# Designing a nanobody against a sponge lysozyme

How do you cover a patch of protein that is part greasy and part polar? This site on a lysozyme from the sponge order Suberitida puts methionines, a histidine and a tyrosine beside a serine-rich loop and charges of both signs. A binder has to bury the nonpolar surface without leaving polar groups short of partners.

Target sequence: MATKPSGPISAKLFHAIMMVESSGDVDAVGDQGKSIGAYQIQEPYWRDATDFKSELTANGETWQDCKGTGSLTYSEKVMQAYMERYATKSRLGHDPKDEDLARIHNGGPNGYKNPNTVQYWVKVKKYL

Starting nanobody: EVQLVESGGGLVQAGGSLRLSCVASGIISSLNGMAWYRQPPGNERDWVATIIGERIFYADSVKGRFTVSRDNAKNTLYLQMNSLEPEDTATYYCWDFRRRIWGQGTLVTVSS

Backbone model:
């Protein structure tokens, strides 16, 4: 049995988001320095995730660990925690779907209902 | 600085096979990942496959027919294309994630 990521985001969805965000570039810096790594994680995003799941800072990790060589695993744990916090059945009104997860990644906790994230989801779908 | 050179394209009958190569001028073994894309005539460039670390992903349209591999000693990424169809006609490009560079492309034409 293939290794399954621990959390709501599948390996296929991680790959799709990574391709849209950076085309796989673990060293990418966007939004004038505010977004980093292959998944373009911002510091407030990282803080929300690690506040929710404190083990993600237990070894002194910082937001900067979301970029650079070897950052994919840590970044993916941060993203899983973010979705465990915000992509809940109670907030969404249903079990989270890939569309909800992608749009929350792009637009924050209310991204699943924000029309500004619809085009982001269109791009992500091309890699699914 | 890394440059990418694709080769192996050509004219092939439907049902046939081709193997594309993408030779990197730098050390490929230190790369985070690479991908194959294709651009059909008159269309946008479409994702075909990704290899990053031990992870390999394929577009649904090529899954089971195309295989990505790499030879780090030769700094070469391969795309083995089997059971080719006319819809696979495109210029094929390799992409380096870390360096954000494309190769020049190699044209594949699949005739019926």

Nothing here is measured in a lab: structures and outcomes alike come from computer prediction. Numbering runs sequentially along each chain and follows no antibody scheme.

In the starting model, the nanobody's Trp47, Thr50 and Phe57 gather around target His15. Its CDR3 lies over the target's Met19 and the loop around Ser23, while nanobody Arg55, Asp60, Arg98 and Arg100 form salt bridges. Each round makes swaps in the baseline, the best design so far, and is compared with it.

## Round 1: F57Y/R100M

F57Y/R100M ranks far worse. In the baseline, CDR2's Phe57 rests against target His15, while CDR3's Arg100 pairs with target Asp25 and hydrogen-bonds to the Ser22 backbone. Tyrosine adds a hydroxyl and methionine removes a charge. The variant has no reliable predicted pose, and either swap could be responsible.

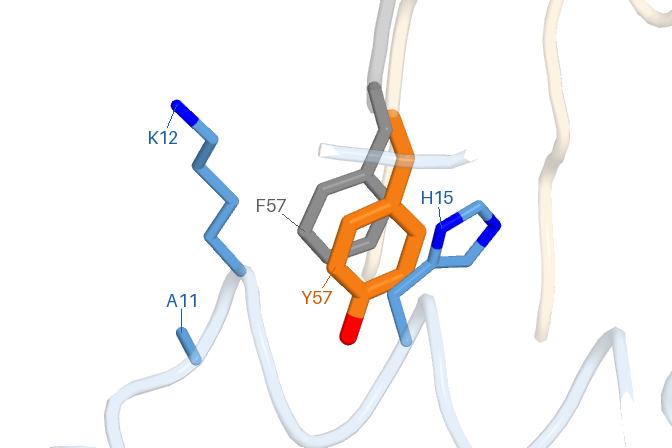
F57Y near target Ala11, Lys12 and His15, with the old side chain gray, the new one orange and target residues blue. Throughout, dashed lines are the polar contacts of just the one model drawn; a bond that most other predictions lack is treated as absent in the text.

## Round 2: N32Y/F57S

With N32Y/F57S, the design ranks far worse and cannot be placed with confidence. Asn32 in CDR1 only grazes target Val26, so tyrosine adds bulk at the margin. Serine at 57 gives up the ring that covers target His15. That loss is a plausible cause, though the pair does not isolate it.

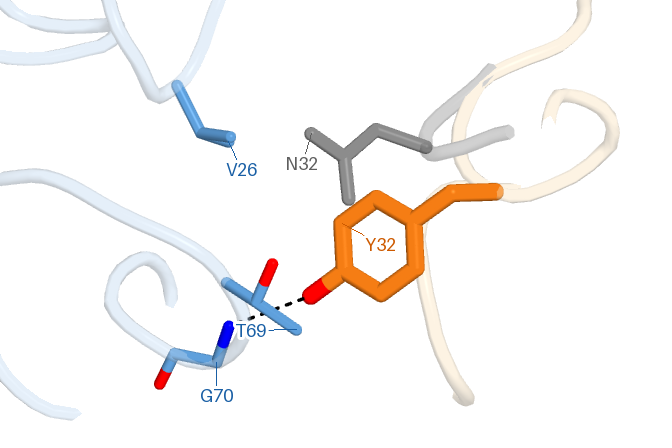
N32Y with target Val26, Thr69 and Gly70.

## Round 3: R55G

R55G ranks worse. CDR2's Arg55 forms a salt bridge with target Glu76, whereas glycine has no side chain to offer and makes the backbone more flexible. The new pose is uncertain, but losing the charge pair is a reasonable explanation.

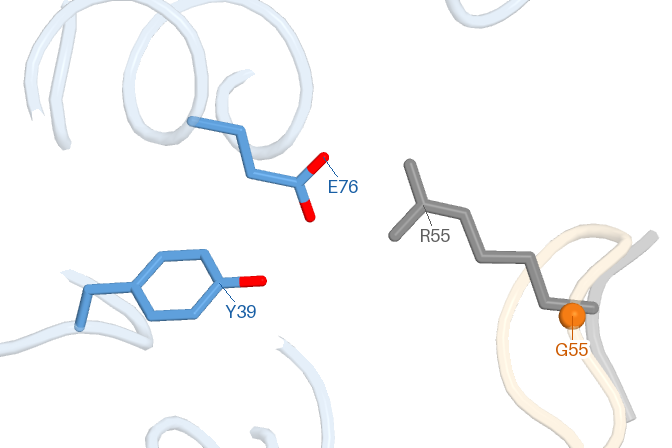
R55G with target Tyr39 and Glu76.

## Round 4: N32D/F97W

The N32D/F97W variant ranks worse. CDR3's Phe97 sits against target Met19, Ser23 and Gly24, where tryptophan may be too bulky. Aspartate at 32 also adds a negative charge near an acidic stretch of the target. Without a dependable pose, both explanations remain guesses.

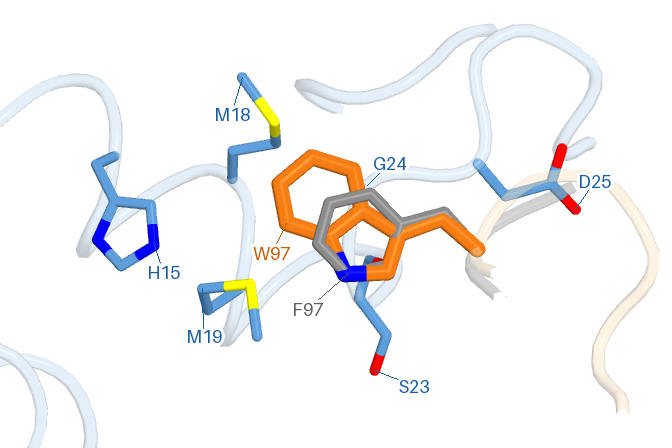
F97W with target His15, Met18, Met19, Ser23, Gly24 and Asp25.

## Round 5: T50I

T50I ranks far worse. Thr50 in CDR2 both touches target His15 and hydrogen-bonds to it. Isoleucine keeps the branched shape but replaces the hydroxyl with an ethyl group. No trustworthy pose emerges, and I infer that the histidine needs a small polar partner here.

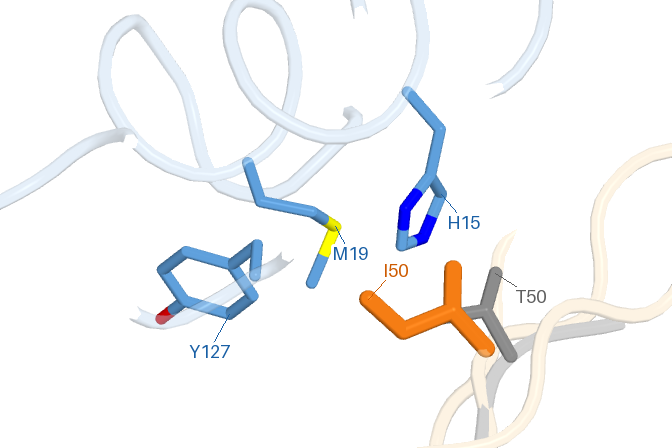
T50I laid onto the earlier design's pose, with target His15, Met19 and Tyr127.

## Round 6: F97M

F97M ranks better and becomes the baseline. Met97 lies against the same target residues as the phenylalanine: Met19, Ser23 and Gly24. Elsewhere, nanobody Ile52 loses touch with target Leu72. These contacts do not explain the gain, although a flexible chain may follow this surface more easily than a rigid ring.

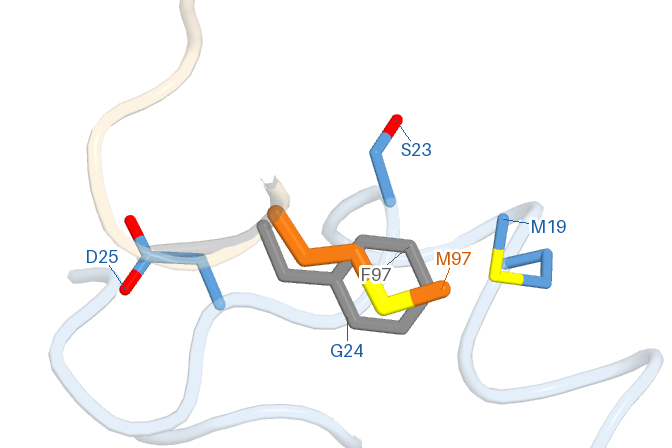
F97M with target Met19, Ser23, Gly24 and Asp25.

## Round 7: F57H/R98S

Combining F57H/R98S gives a design that ranks worse. Phe57 in this baseline covers target Ala11 as well as His15, but the smaller, more polar histidine keeps only His15. In CDR3, Arg98's salt bridge to target Asp27 gives way to a serine that just brushes Asp25. Nanobody Arg55 gains contact with target Leu72, which evidently does not make up for the rest.

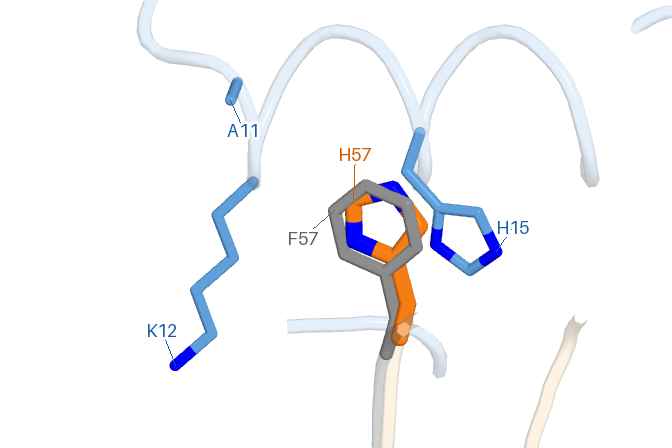
F57H with target Ala11, Lys12 and His15.

## Round 8: F57L

On its own, F57L ranks far worse, with no convincing pose. Leucine is still hydrophobic, so greasiness alone seems insufficient at this position. The flat face of Phe57 probably suits target Ala11 and His15 better than a branched chain does.

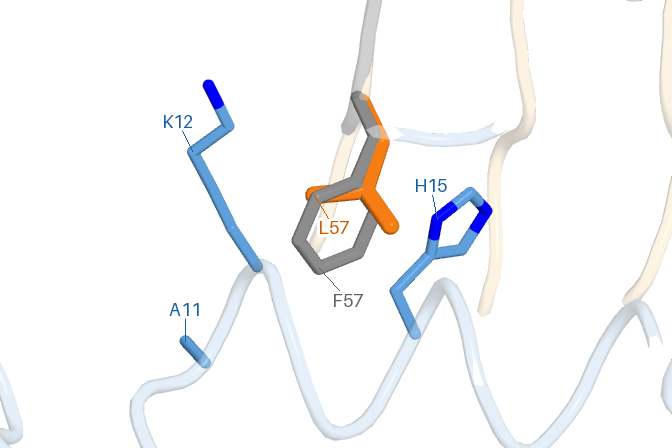
F57L laid onto the earlier design's pose, with target Ala11, Lys12 and His15.

## Round 9: T50L/R55F

T50L/R55F ranks far worse. Leucine cannot make Thr50's hydrogen bond to target His15, and phenylalanine cannot make Arg55's salt bridge to target Glu76. The placement is unreliable and the two effects are inseparable, though both positions have already suffered from single swaps.

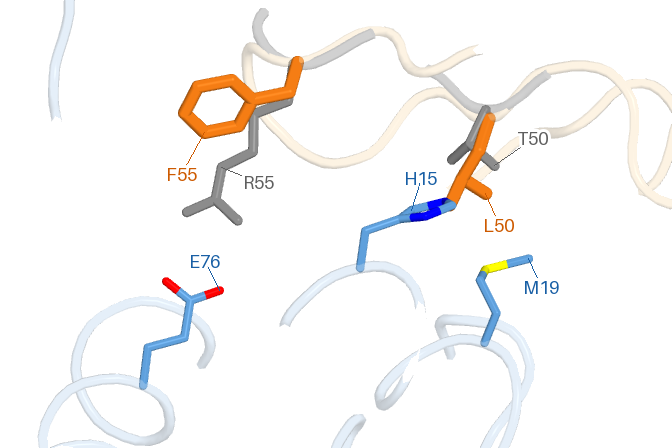
R55F and T50L laid onto the earlier design's pose, with target His15, Met19 and Glu76.

## Round 10: R55P/R98E

The pair R55P/R98E ranks far worse. Pro55 makes no lasting contact with the target, so the bridge to Glu76 is gone. Glu98 loses the bridge to target Asp27 and only skims Asp25 and Thr69. An acid facing that acidic loop may be unfavorable, and proline may also distort CDR2.

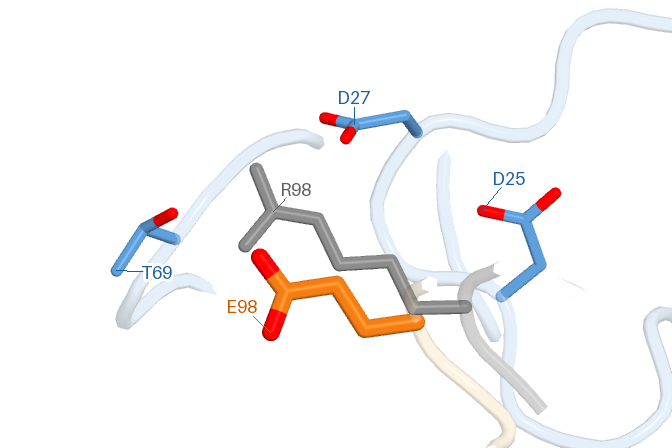
R98E with target Asp25, Asp27 and Thr69.

## Round 11: R98K/R100Q

R98K/R100Q ranks better, and both swaps join Met97 in the baseline. Lys98 gives up the bridge to target Asp27 and finds no regular partner. Gln100 trades the bridge to target Asp25 for packing against that residue and a hydrogen bond to the Ser23 backbone.

Neither swap can take the credit alone, but these CDR3 salt bridges appear dispensable. Exposed charge pairs often contribute little because water competes for both partners.

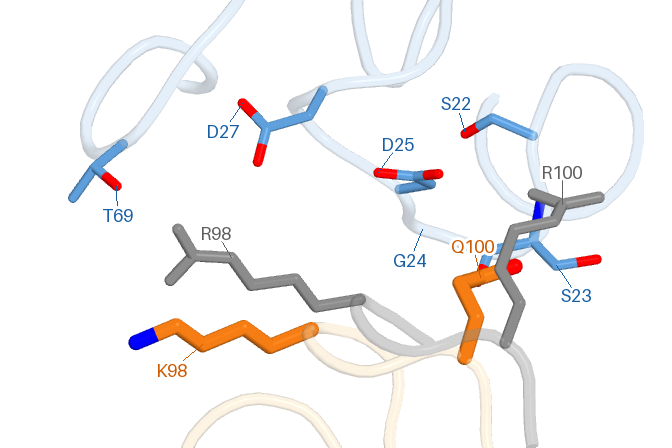
R100Q and R98K with target Ser22, Ser23, Gly24, Asp25, Asp27 and Thr69.

## Round 12: T50I/F57W

With T50I/F57W, the nanobody ranks far worse and its pose is in doubt. Position 50 again loses its hydroxyl next to target His15. Tryptophan enlarges the ring at 57, where phenylalanine now spans target Ala11, Lys12 and His15. Since T50I alone was costly in round 5, this says little about tryptophan.

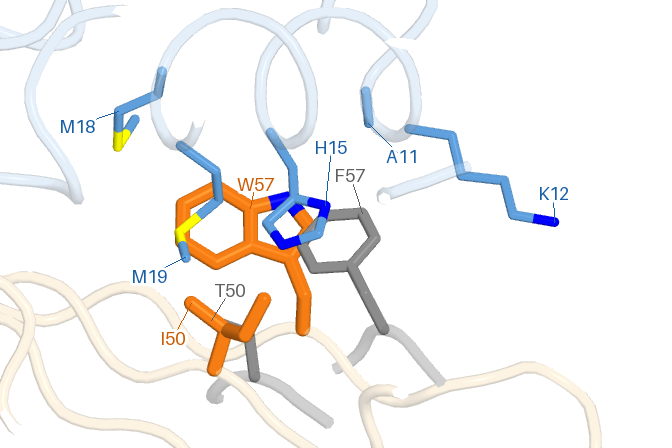
F57W and T50I with target Ala11, Lys12, His15, Met18 and Met19.

## Round 13: R55I

R55I ranks far worse. Where arginine reaches target Glu76, isoleucine holds no persistent contact. Together with the glycine, phenylalanine and proline variants, this suggests that the position needs a long, positively charged side chain.

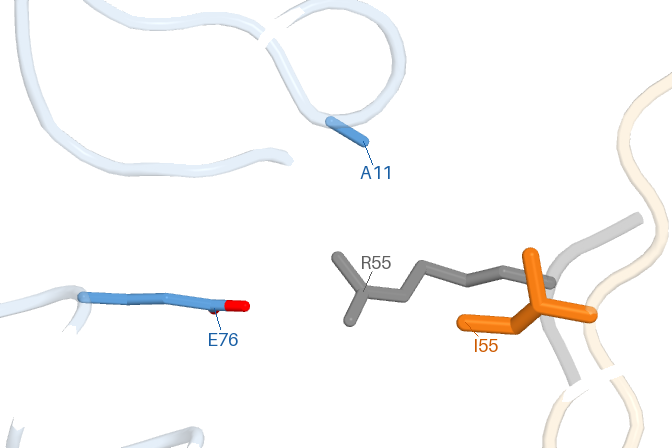
R55I with target Ala11 and Glu76.

## Round 14: F57D/M97N

F57D/M97N ranks about the same, so the baseline stays. The nanobody adopts a different pose. Asp57 leaves the phenylalanine's patch on target Ala11, Lys12 and His15 and ends up near Glu76, a like charge.

Met97 in this baseline touches target Met18 and Gly24. Asn97 instead nestles against Met19, Ser23 and Tyr127, hydrogen-bonding to the Met19 backbone and to Ser23 and Tyr127. Those bonds may offset the lost ring, but they do not show that aspartate suits the original pose.

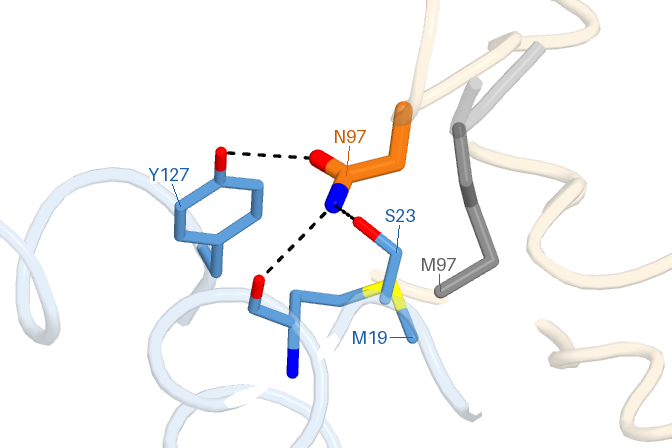
M97N with target Met19, Ser23 and Tyr127, the old binder laid onto the new pose.

## Round 15: T50S/E54D

T50S/E54D ranks better, and both swaps carry forward. Ser50 keeps threonine's hydrogen bond and packing with target His15 while shedding a methyl group. Neither glutamate nor aspartate at CDR2 position 54 engages the target consistently. The contacts leave the gain unexplained, and it could come from a roomier fit at 50 or a change in the loop at 54.

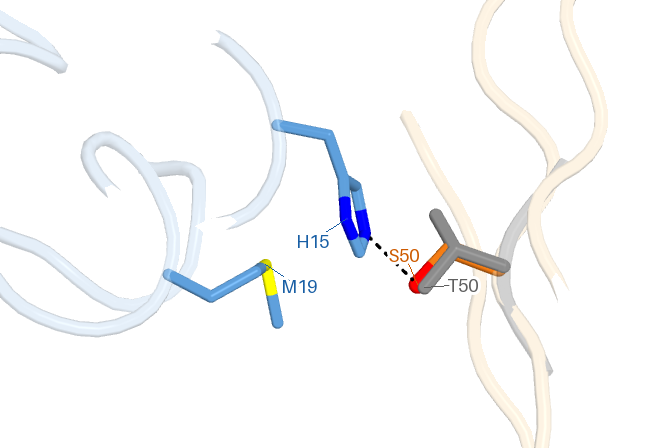
T50S with target His15 and Met19.

## Round 16: S50Q

S50Q ranks far worse and yields no credible pose. Glutamine can form hydrogen bonds, but it is much longer than the serine that meets target His15. Taken with the isoleucine and leucine variants, this suggests that size matters here and that polarity alone is not enough.

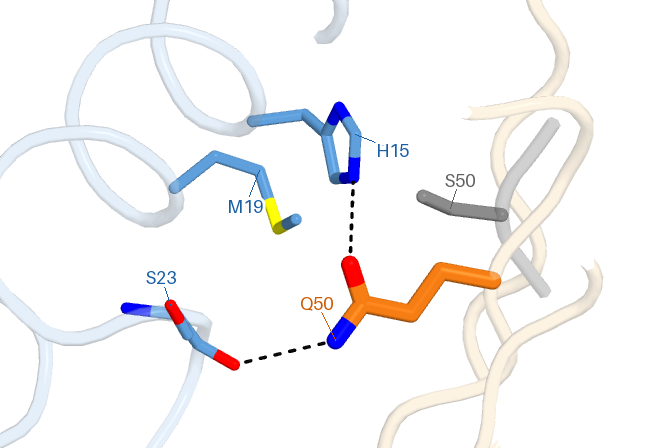
S50Q with target His15, Met19 and Ser23.

## The best design and what this target wants

The round 15 design, carrying T50S/E54D/F97M/R98K/R100Q, is the best overall. It ranks far better than the start, and its interface is predicted with confidence.

Final sequence: EVQLVESGGGLVQAGGSLRLSCVASGIISSLNGMAWYRQPPGNERDWVASIIGDRIFYADSVKGRFTVSRDNAKNTLYLQMNSLEPEDTATYYCWDMKRQIWGQGTLVTVSS

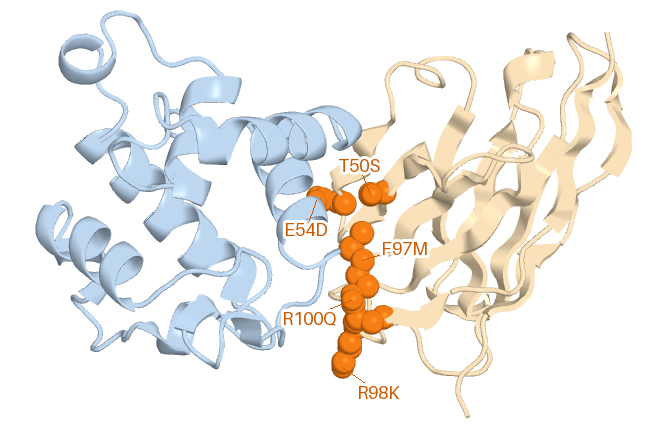
The whole final complex, with the target pale blue, the binder pale orange and side chains that differ from the start as orange spheres.

The predictions favor a close fit around target His15. Nanobody position 50 does best with a small hydroxyl side chain, serine or threonine. In this pose, position 57 prefers phenylalanine lying across target Ala11, Lys12 and His15. Nearby, arginine at 55 is favored as the partner for target Glu76.

In CDR3, the models prefer methionine to phenylalanine at 97, against target Met19 and Gly24. They also favor Gln100, bonded to the target's Ser23 backbone, in combination with Lys98.

Several other nanobody contacts support the modelled interface but are never varied. Tyr37 and Trp47 meet target Tyr127, with Trp47 also on His15. Ile52 touches target Met18, Asp60 pairs with target Lys12, and Trp95 packs and hydrogen-bonds at target Ser23.

The predictions argue against larger side chains at 50, replacing the ring at 57 in this pose, and removing the charge at 55. They also caution against valuing all salt bridges alike: the one to target Glu76 appears important, while those to Asp25 and Asp27 can be given up.